Target, holo-[acyl-carrier-protein] synthase from Candidatus Desantisbacteria (possibly one domain of it): MIEGIGIDIVEVKKIRAALRKWGDGFLKKVFTGNEKKYCGSKRFPLLHFAGRFAAKEAIAKALKTGFWRKGLKWTDFEIINNGDGVAEVRVGERQKKRLRGRKVLVSISHCKDYAVANAIIFKK

Starting binder, a nanobody: QVQLVESGGGLVQAGGSLRLSCAASGFTVSFWRMAWYRQAPGKEREWVAAISNAGDTTKYADSVKGRFTISRDNAKNTVYLQMNSLKPEDTAVYYCYVNIYDEYWGQGTQVTVSA

Predicted starting complex, target first:
């Protein structure tokens, strides 16, 4: 049963500007250590950071339709790429009780200038 | 301010070795994939080698596999290219490269391999 849906689109230039202005502080606030390692290993890291940013925004939007709006941190959700390139979401301990019996699904796409993501909160 | 400064180039006879260094400043090298490119006279710049941010994955152009080794020293914020069994066709200007929020190139260091 779908309990929430969210979509977000992000201009890559906004992520570029945040990185230019805030550097490591922006990365630490929004991304987990594993996410930083994954994105920083890519030939075009900015696109992958933008995609993860969009995914987390989409998750936050999906939770607003099915959950209370406060108490989310950017790092409460970790985007993981499996061997097939499919993005999965690991739910951090702070949200695990609230999302018990539920799965957070995301899909991410990007081009040169934009990243887009959707998110679905699904109860088995 | 992101800067990359290459060193270690020079003149060497075929079969010899050189070690190039890329000193990075203005960013933490351990967060980012780093690469070496080269450009021979009259040719387009070509990729040579890359190393992952963790240092656990390295990749090489076919023309240099088995002869060149890319490495990093995160404590010194530096990336290296060890070049062994050098050939005249390795003669080029060698550039260090990183893509953070923009592409950044070093000034280059000349490597000349004489027959």

The site on the target is rich in positive charge. Helices supply R16, L19, R20, L27, K36, K37, G40, S41, P45, L46 and F49, and a loop supplies K42, R43 and F44. The nanobody meets it with its three binding loops, CDR1, CDR2 and CDR3. Numbering is sequential along each chain and follows no antibody scheme.

Every structure and effect described here is a computer prediction, with nothing measured. Each design is compared with the parent sequence, the best one so far.

## Design 1

What happens with A to G at position 54 (CDR2) and I to L at position 100 (CDR3)? The pair is predicted to be neutral, so the parent sequence stays. Position 54 has no lasting contact with the target, and both I and L only graze the target's P45 and L46. The binder's W32 loses its contact with target L27, at no evident cost.

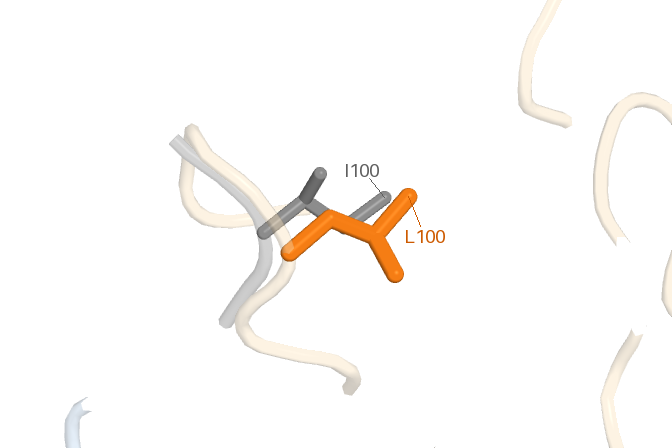
I to L at position 100, with no target residue near enough to draw; close-ups show old side chains in gray, new ones in orange and target residues in blue. In every panel, a dashed line is a polar contact in that particular model; the description keeps to bonds found in a majority of the models.

## Design 2

How does the binder fare with N to D at position 53 (CDR2) and D to E at position 102 (CDR3)? The predicted effect is negative. D53 forms a salt bridge with target K37, but gives up N53's hydrogen bond to that residue's backbone and its packing against target S41. Unlike an amide, a carboxylate cannot donate a hydrogen bond. Meanwhile, D102 pairs with the target's R16 and R20, whereas the longer E keeps only R20. Either loss could be responsible.

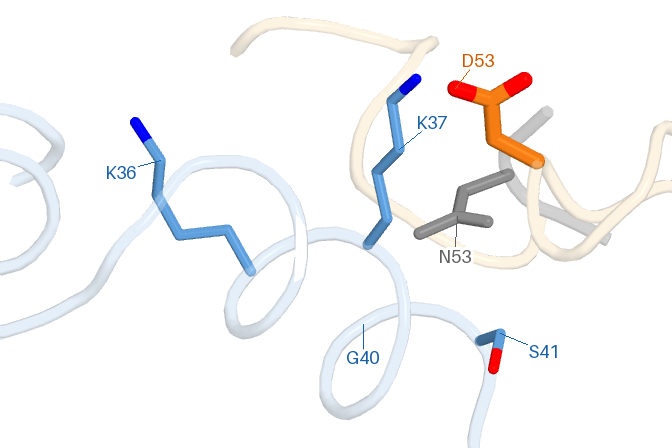
N to D at position 53, with target K36, K37, G40 and S41.

## Design 3

What follows from N to G at position 99 and Y to L at position 101, both in CDR3? This is a far poorer predicted binder, with no reliable placement on the target. In the parent sequence, N99 hydrogen-bonds to the backbone of target R43 and rests on P45. Y101 lies against target R16, L19 and R20, and its backbone hydrogen-bonds to R16. Removing the amide and the ring together probably strips away too much support.

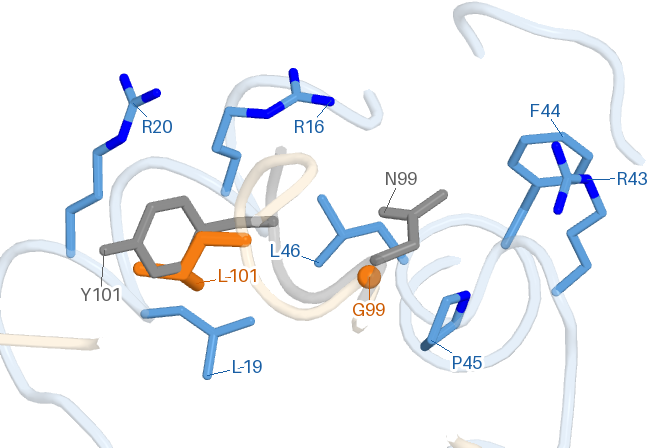
N to G at position 99 and Y to L at position 101, with target R16, L19, R20 and R43 through L46.

## Design 4

In CDR1, what do F to E at position 31 and W to R at position 32 do? They are predicted to be strongly deleterious, and the binding mode becomes uncertain. F31 only brushes the target's K36 and G40, but W32 covers its L27, G40, P45 and F49. That nonpolar patch is plausibly a poor home for a charge, though E31 may share the blame.

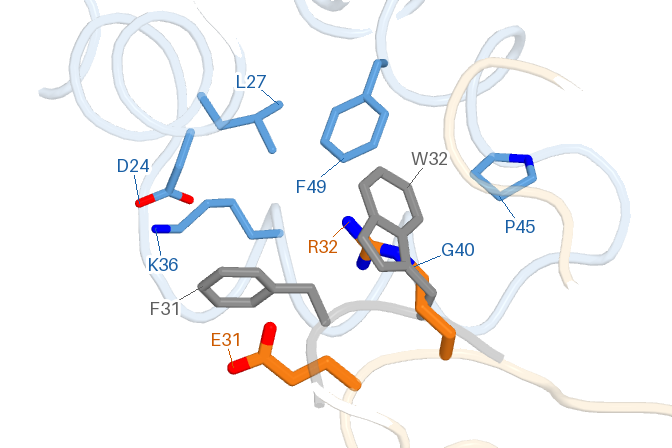
F to E at position 31 and W to R at position 32, with target D24, L27, K36, G40, P45 and F49.

## Design 5

What about R to H at position 33 (CDR1) with D to V at position 102? The predicted effect is strongly negative, and no dependable complex emerges. R33 makes a backbone-to-backbone hydrogen bond with target G40 and leans on S41 and R43, despite sharing R43's charge. H would ease that repulsion, but V cannot replace D102's salt bridges to target R16 and R20, which may be the greater loss.

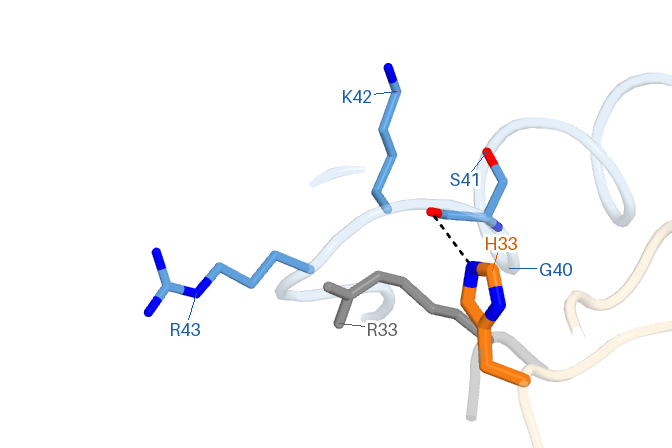
R to H at position 33, with target G40 through R43.

## Design 6

How do R to T at position 33 and N to T at position 99 compare with the parent sequence? They give a much poorer predicted binder, whose position on the target is unresolved. The short, branched T may fail to reproduce N99's hydrogen bond to the target's R43 backbone, or R33's reach across the target's loop.

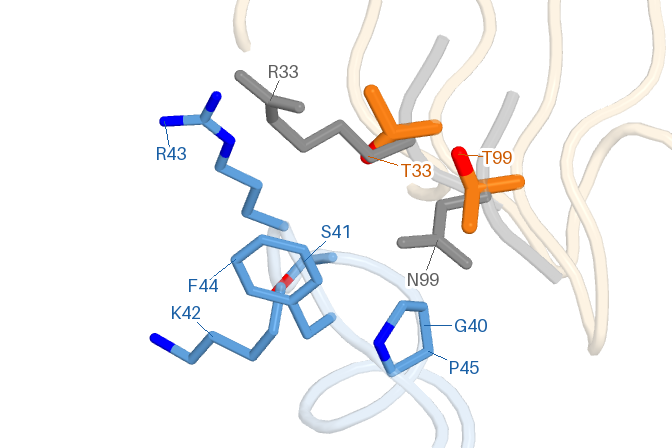
R to T at position 33 and N to T at position 99, with target G40 through P45.

## Design 7

What comes of F to Y at position 31 and W to V at position 32? The pair is predicted to be deleterious, and the model cannot place the binder with confidence. Y adds just a hydroxyl, while V is nonpolar but much smaller than W. A likely reading is that V covers too little of the patch around target G40 and P45.

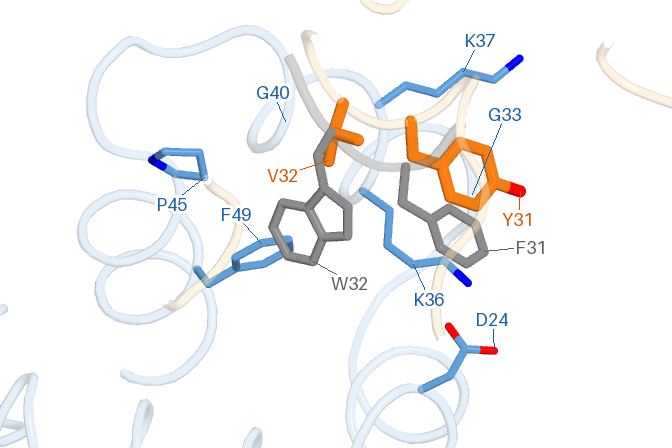
F to Y at position 31 and W to V at position 32, with target D24, G33, K36, K37, G40, P45 and F49.

## Design 8

What results from W to Y at position 32 with I to L at position 100? The predicted effect is positive, and this becomes the parent sequence. Y32 keeps the packing on target G40 and P45 while letting go of L27 and F49, and L100 stays peripheral. Since L100 appeared in the neutral design 1, Y32 is the likelier cause, though it is not tested alone. The contacts do not explain why the smaller ring would help.

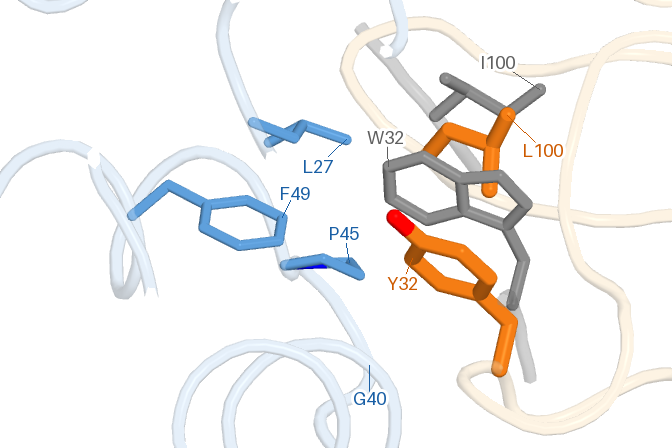
W to Y at position 32 and I to L at position 100, with target L27, G40, P45 and F49.

## Design 9

Where do F to D at position 31 and Y to W at position 32 lead? The result is a far poorer predicted binder. F31, which now rests on target K36 and K37, gives way to a D that leaves K37 and forms a salt bridge with K36. W32 regains target L27 and F49. Added contacts evidently guarantee nothing. Undoing Y32 may account for part of the drop, and the cost of drawing water away from D31 for another part.

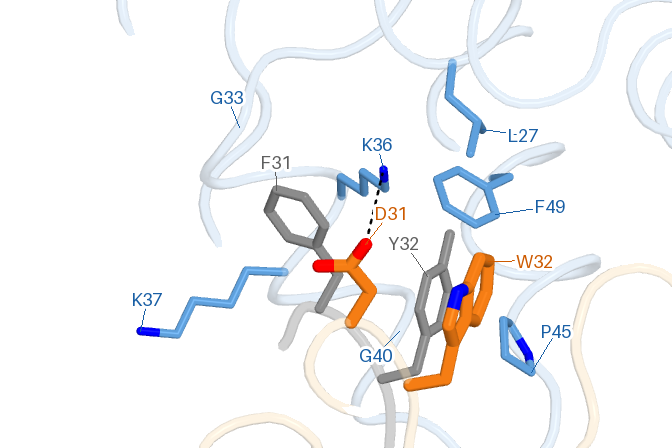
F to D at position 31 and Y to W at position 32, with target L27, G33, K36, K37, G40, P45 and F49.

## Design 10

What is the effect of N to S at position 53 and N to H at position 99? It is predicted to be strongly deleterious, leaving no trustworthy pose. In the parent sequence these amides hydrogen-bond to the target's backbone, at K37 and R43 respectively. Such bonds demand precise geometry, so S may be too short and H the wrong shape.

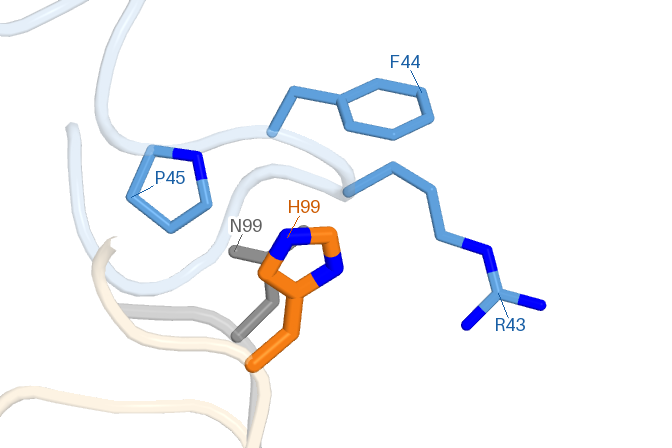
N to H at position 99, with target R43, F44 and P45.

## Design 11

What happens with R to T at position 33 and L to F at position 100? The predicted effect is strongly negative, and the interface cannot be modelled reliably. T33 also features in design 6, which casts suspicion on it, although its backbone could in principle still bond to target G40. Alternatively, F may crowd the spot where L100 skims target P45 and L46.

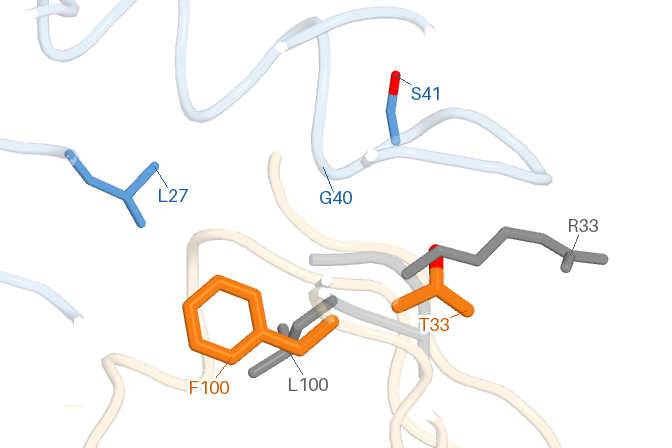
R to T at position 33 and L to F at position 100, with target L27, G40 and S41.

## Design 12

How about N to Q at position 53 and N to K at position 99? This design is a much poorer predicted binder and finds no convincing placement. Q keeps the amide but moves it outward, possibly spoiling the bond to the target's K37 backbone. K99 would bring positive charge near target R43.

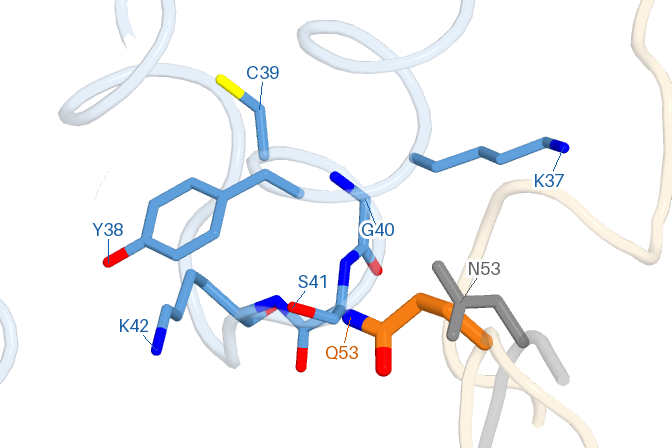
N to Q at position 53, laid onto the earlier design's pose, with target K37 through K42.

## Design 13

What do F to M at position 31 and R to I at position 33 bring? They are predicted to be beneficial, and both pass into the parent sequence. M31 keeps target K36 but leaves K37. I33 preserves the backbone bond to target G40, packs against S41 and K42, and removes the like charge beside R43. The binder's N53 also gains contact with target G40. Relieved repulsion plus nonpolar packing is a plausible explanation, though M31 may contribute.

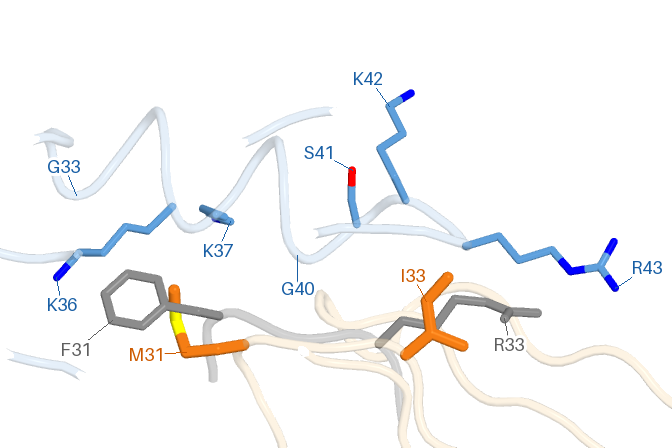
F to M at position 31 and R to I at position 33, with target G33, K36, K37 and G40 through R43.

## Design 14

What follows from I to S at position 33 and L to I at position 100? The predicted effect is negative. S33 keeps the bond to target G40 but trades packing on S41 and K42 for a hydrogen bond to S41's backbone. Elsewhere, binder T28 bonds to target D24 and binder Y101 gains packing on target R16, while binder N53 loses target G40. With position 100 still marginal, the inference is that position 33 benefits from nonpolar bulk as well as neutrality.

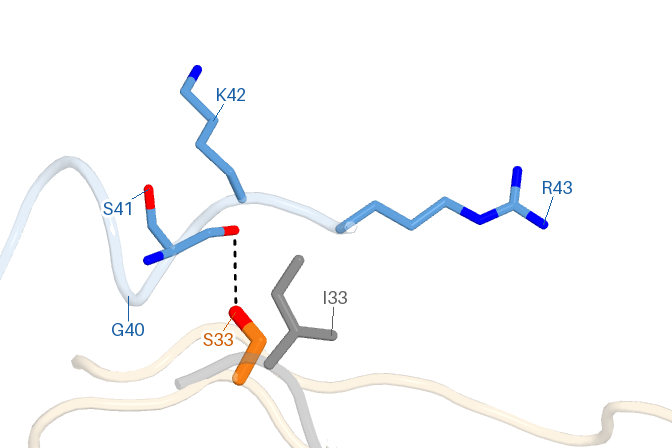
I to S at position 33, with target G40 through R43.

## Design 15

In CDR1, how do V to F at position 29 and M to N at position 31 fare? They yield a better predicted binder, which becomes the parent sequence. Neither V nor F at position 29 makes lasting contact with the target. Position 31 shifts from target K36 to K37, and binder N53 loses target G40. These contacts leave the gain unexplained, though F29 might help shape the loop.

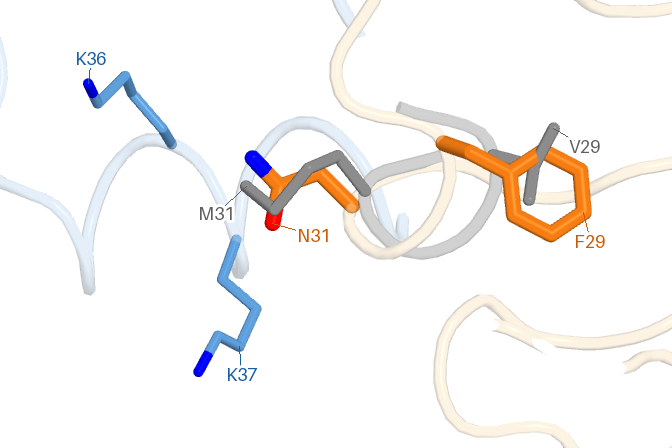
V to F at position 29 and M to N at position 31, with target K36 and K37.

## Design 16

What comes of N to Q at position 31 and Y to V at position 32? The pair is predicted to be strongly deleterious, with no well-defined complex. Q lengthens the side chain resting on target K37, and V removes the ring from target G40 and P45. Together with design 7, this suggests that position 32 needs an aromatic face.

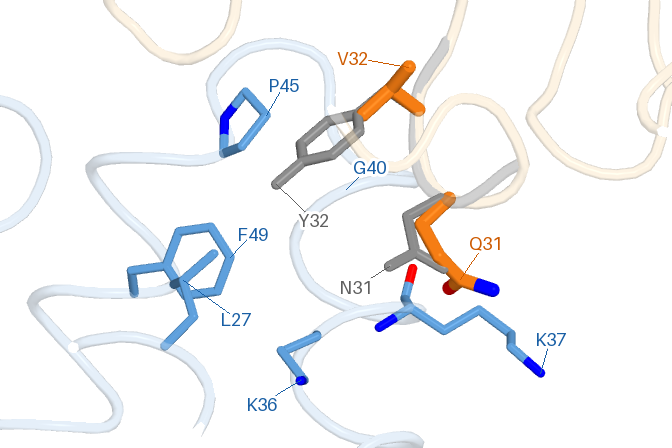
N to Q at position 31 and Y to V at position 32, laid onto the earlier design's pose, with target L27, K36, K37, G40, P45 and F49.

## Design 17

What about Y to P at position 32 and I to A at position 33? The predicted effect is strongly negative, and the pose is again uncertain. P removes the ring and constrains the backbone right beside the hydrogen bond to target G40. A offers little to pack against target S41 and K42. Either could unsettle CDR1.

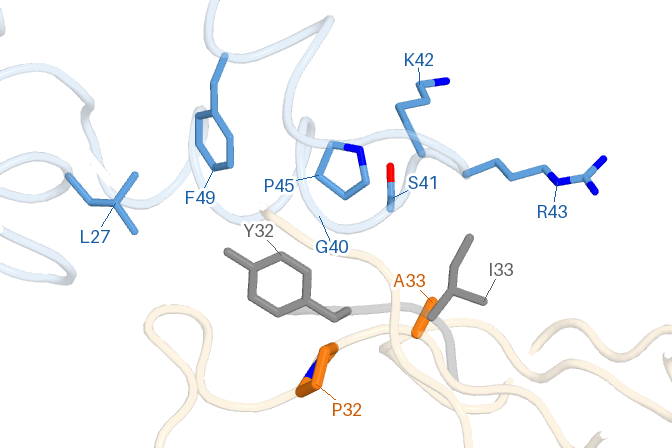
Y to P at position 32 and I to A at position 33, laid onto the earlier design's pose, with target L27, G40 through R43, P45 and F49.

## What the target wants

Design 15 is the best overall, a far better predicted binder than the start, with a confidently modelled interface. It carries F29, N31, Y32, I33 and L100.

Final sequence: QVQLVESGGGLVQAGGSLRLSCAASGFTFSNYIMAWYRQAPGKEREWVAAISNAGDTTKYADSVKGRFTISRDNAKNTVYLQMNSLKPEDTAVYYCYVNLYDEYWGQGTQVTVSA

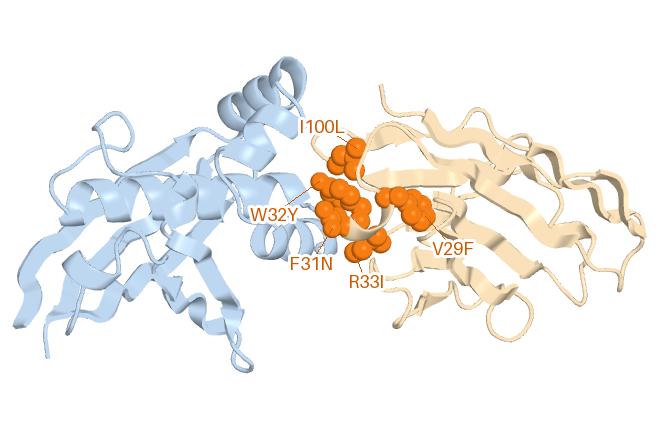
The final complex, with the target in pale blue, the binder in pale orange and side chains that differ from the start as orange spheres.

In CDR1, the predictions favor an aromatic ring at position 32, preferably Y, over target G40 and P45. At position 33 they favor the uncharged, nonpolar I, with its backbone bonded to target G40 and its side chain against S41 and K42. Position 31 accommodates F, M or N beside the target's lysines.

In the other loops, they favor keeping N53 and N99 for their bonds to the target's backbone, Y101 against target L19 and R20, and D102 between target R16 and R20. Position 100 appears to accept I or L.

They argue against small or charged residues at position 32, positive charge near target R43, and replacing either of those two asparagines. Even on this basic surface, designs that add an acid at position 31 or 53 are poorer predicted binders. Because substitutions always come in pairs, each preference for a single position remains an inference.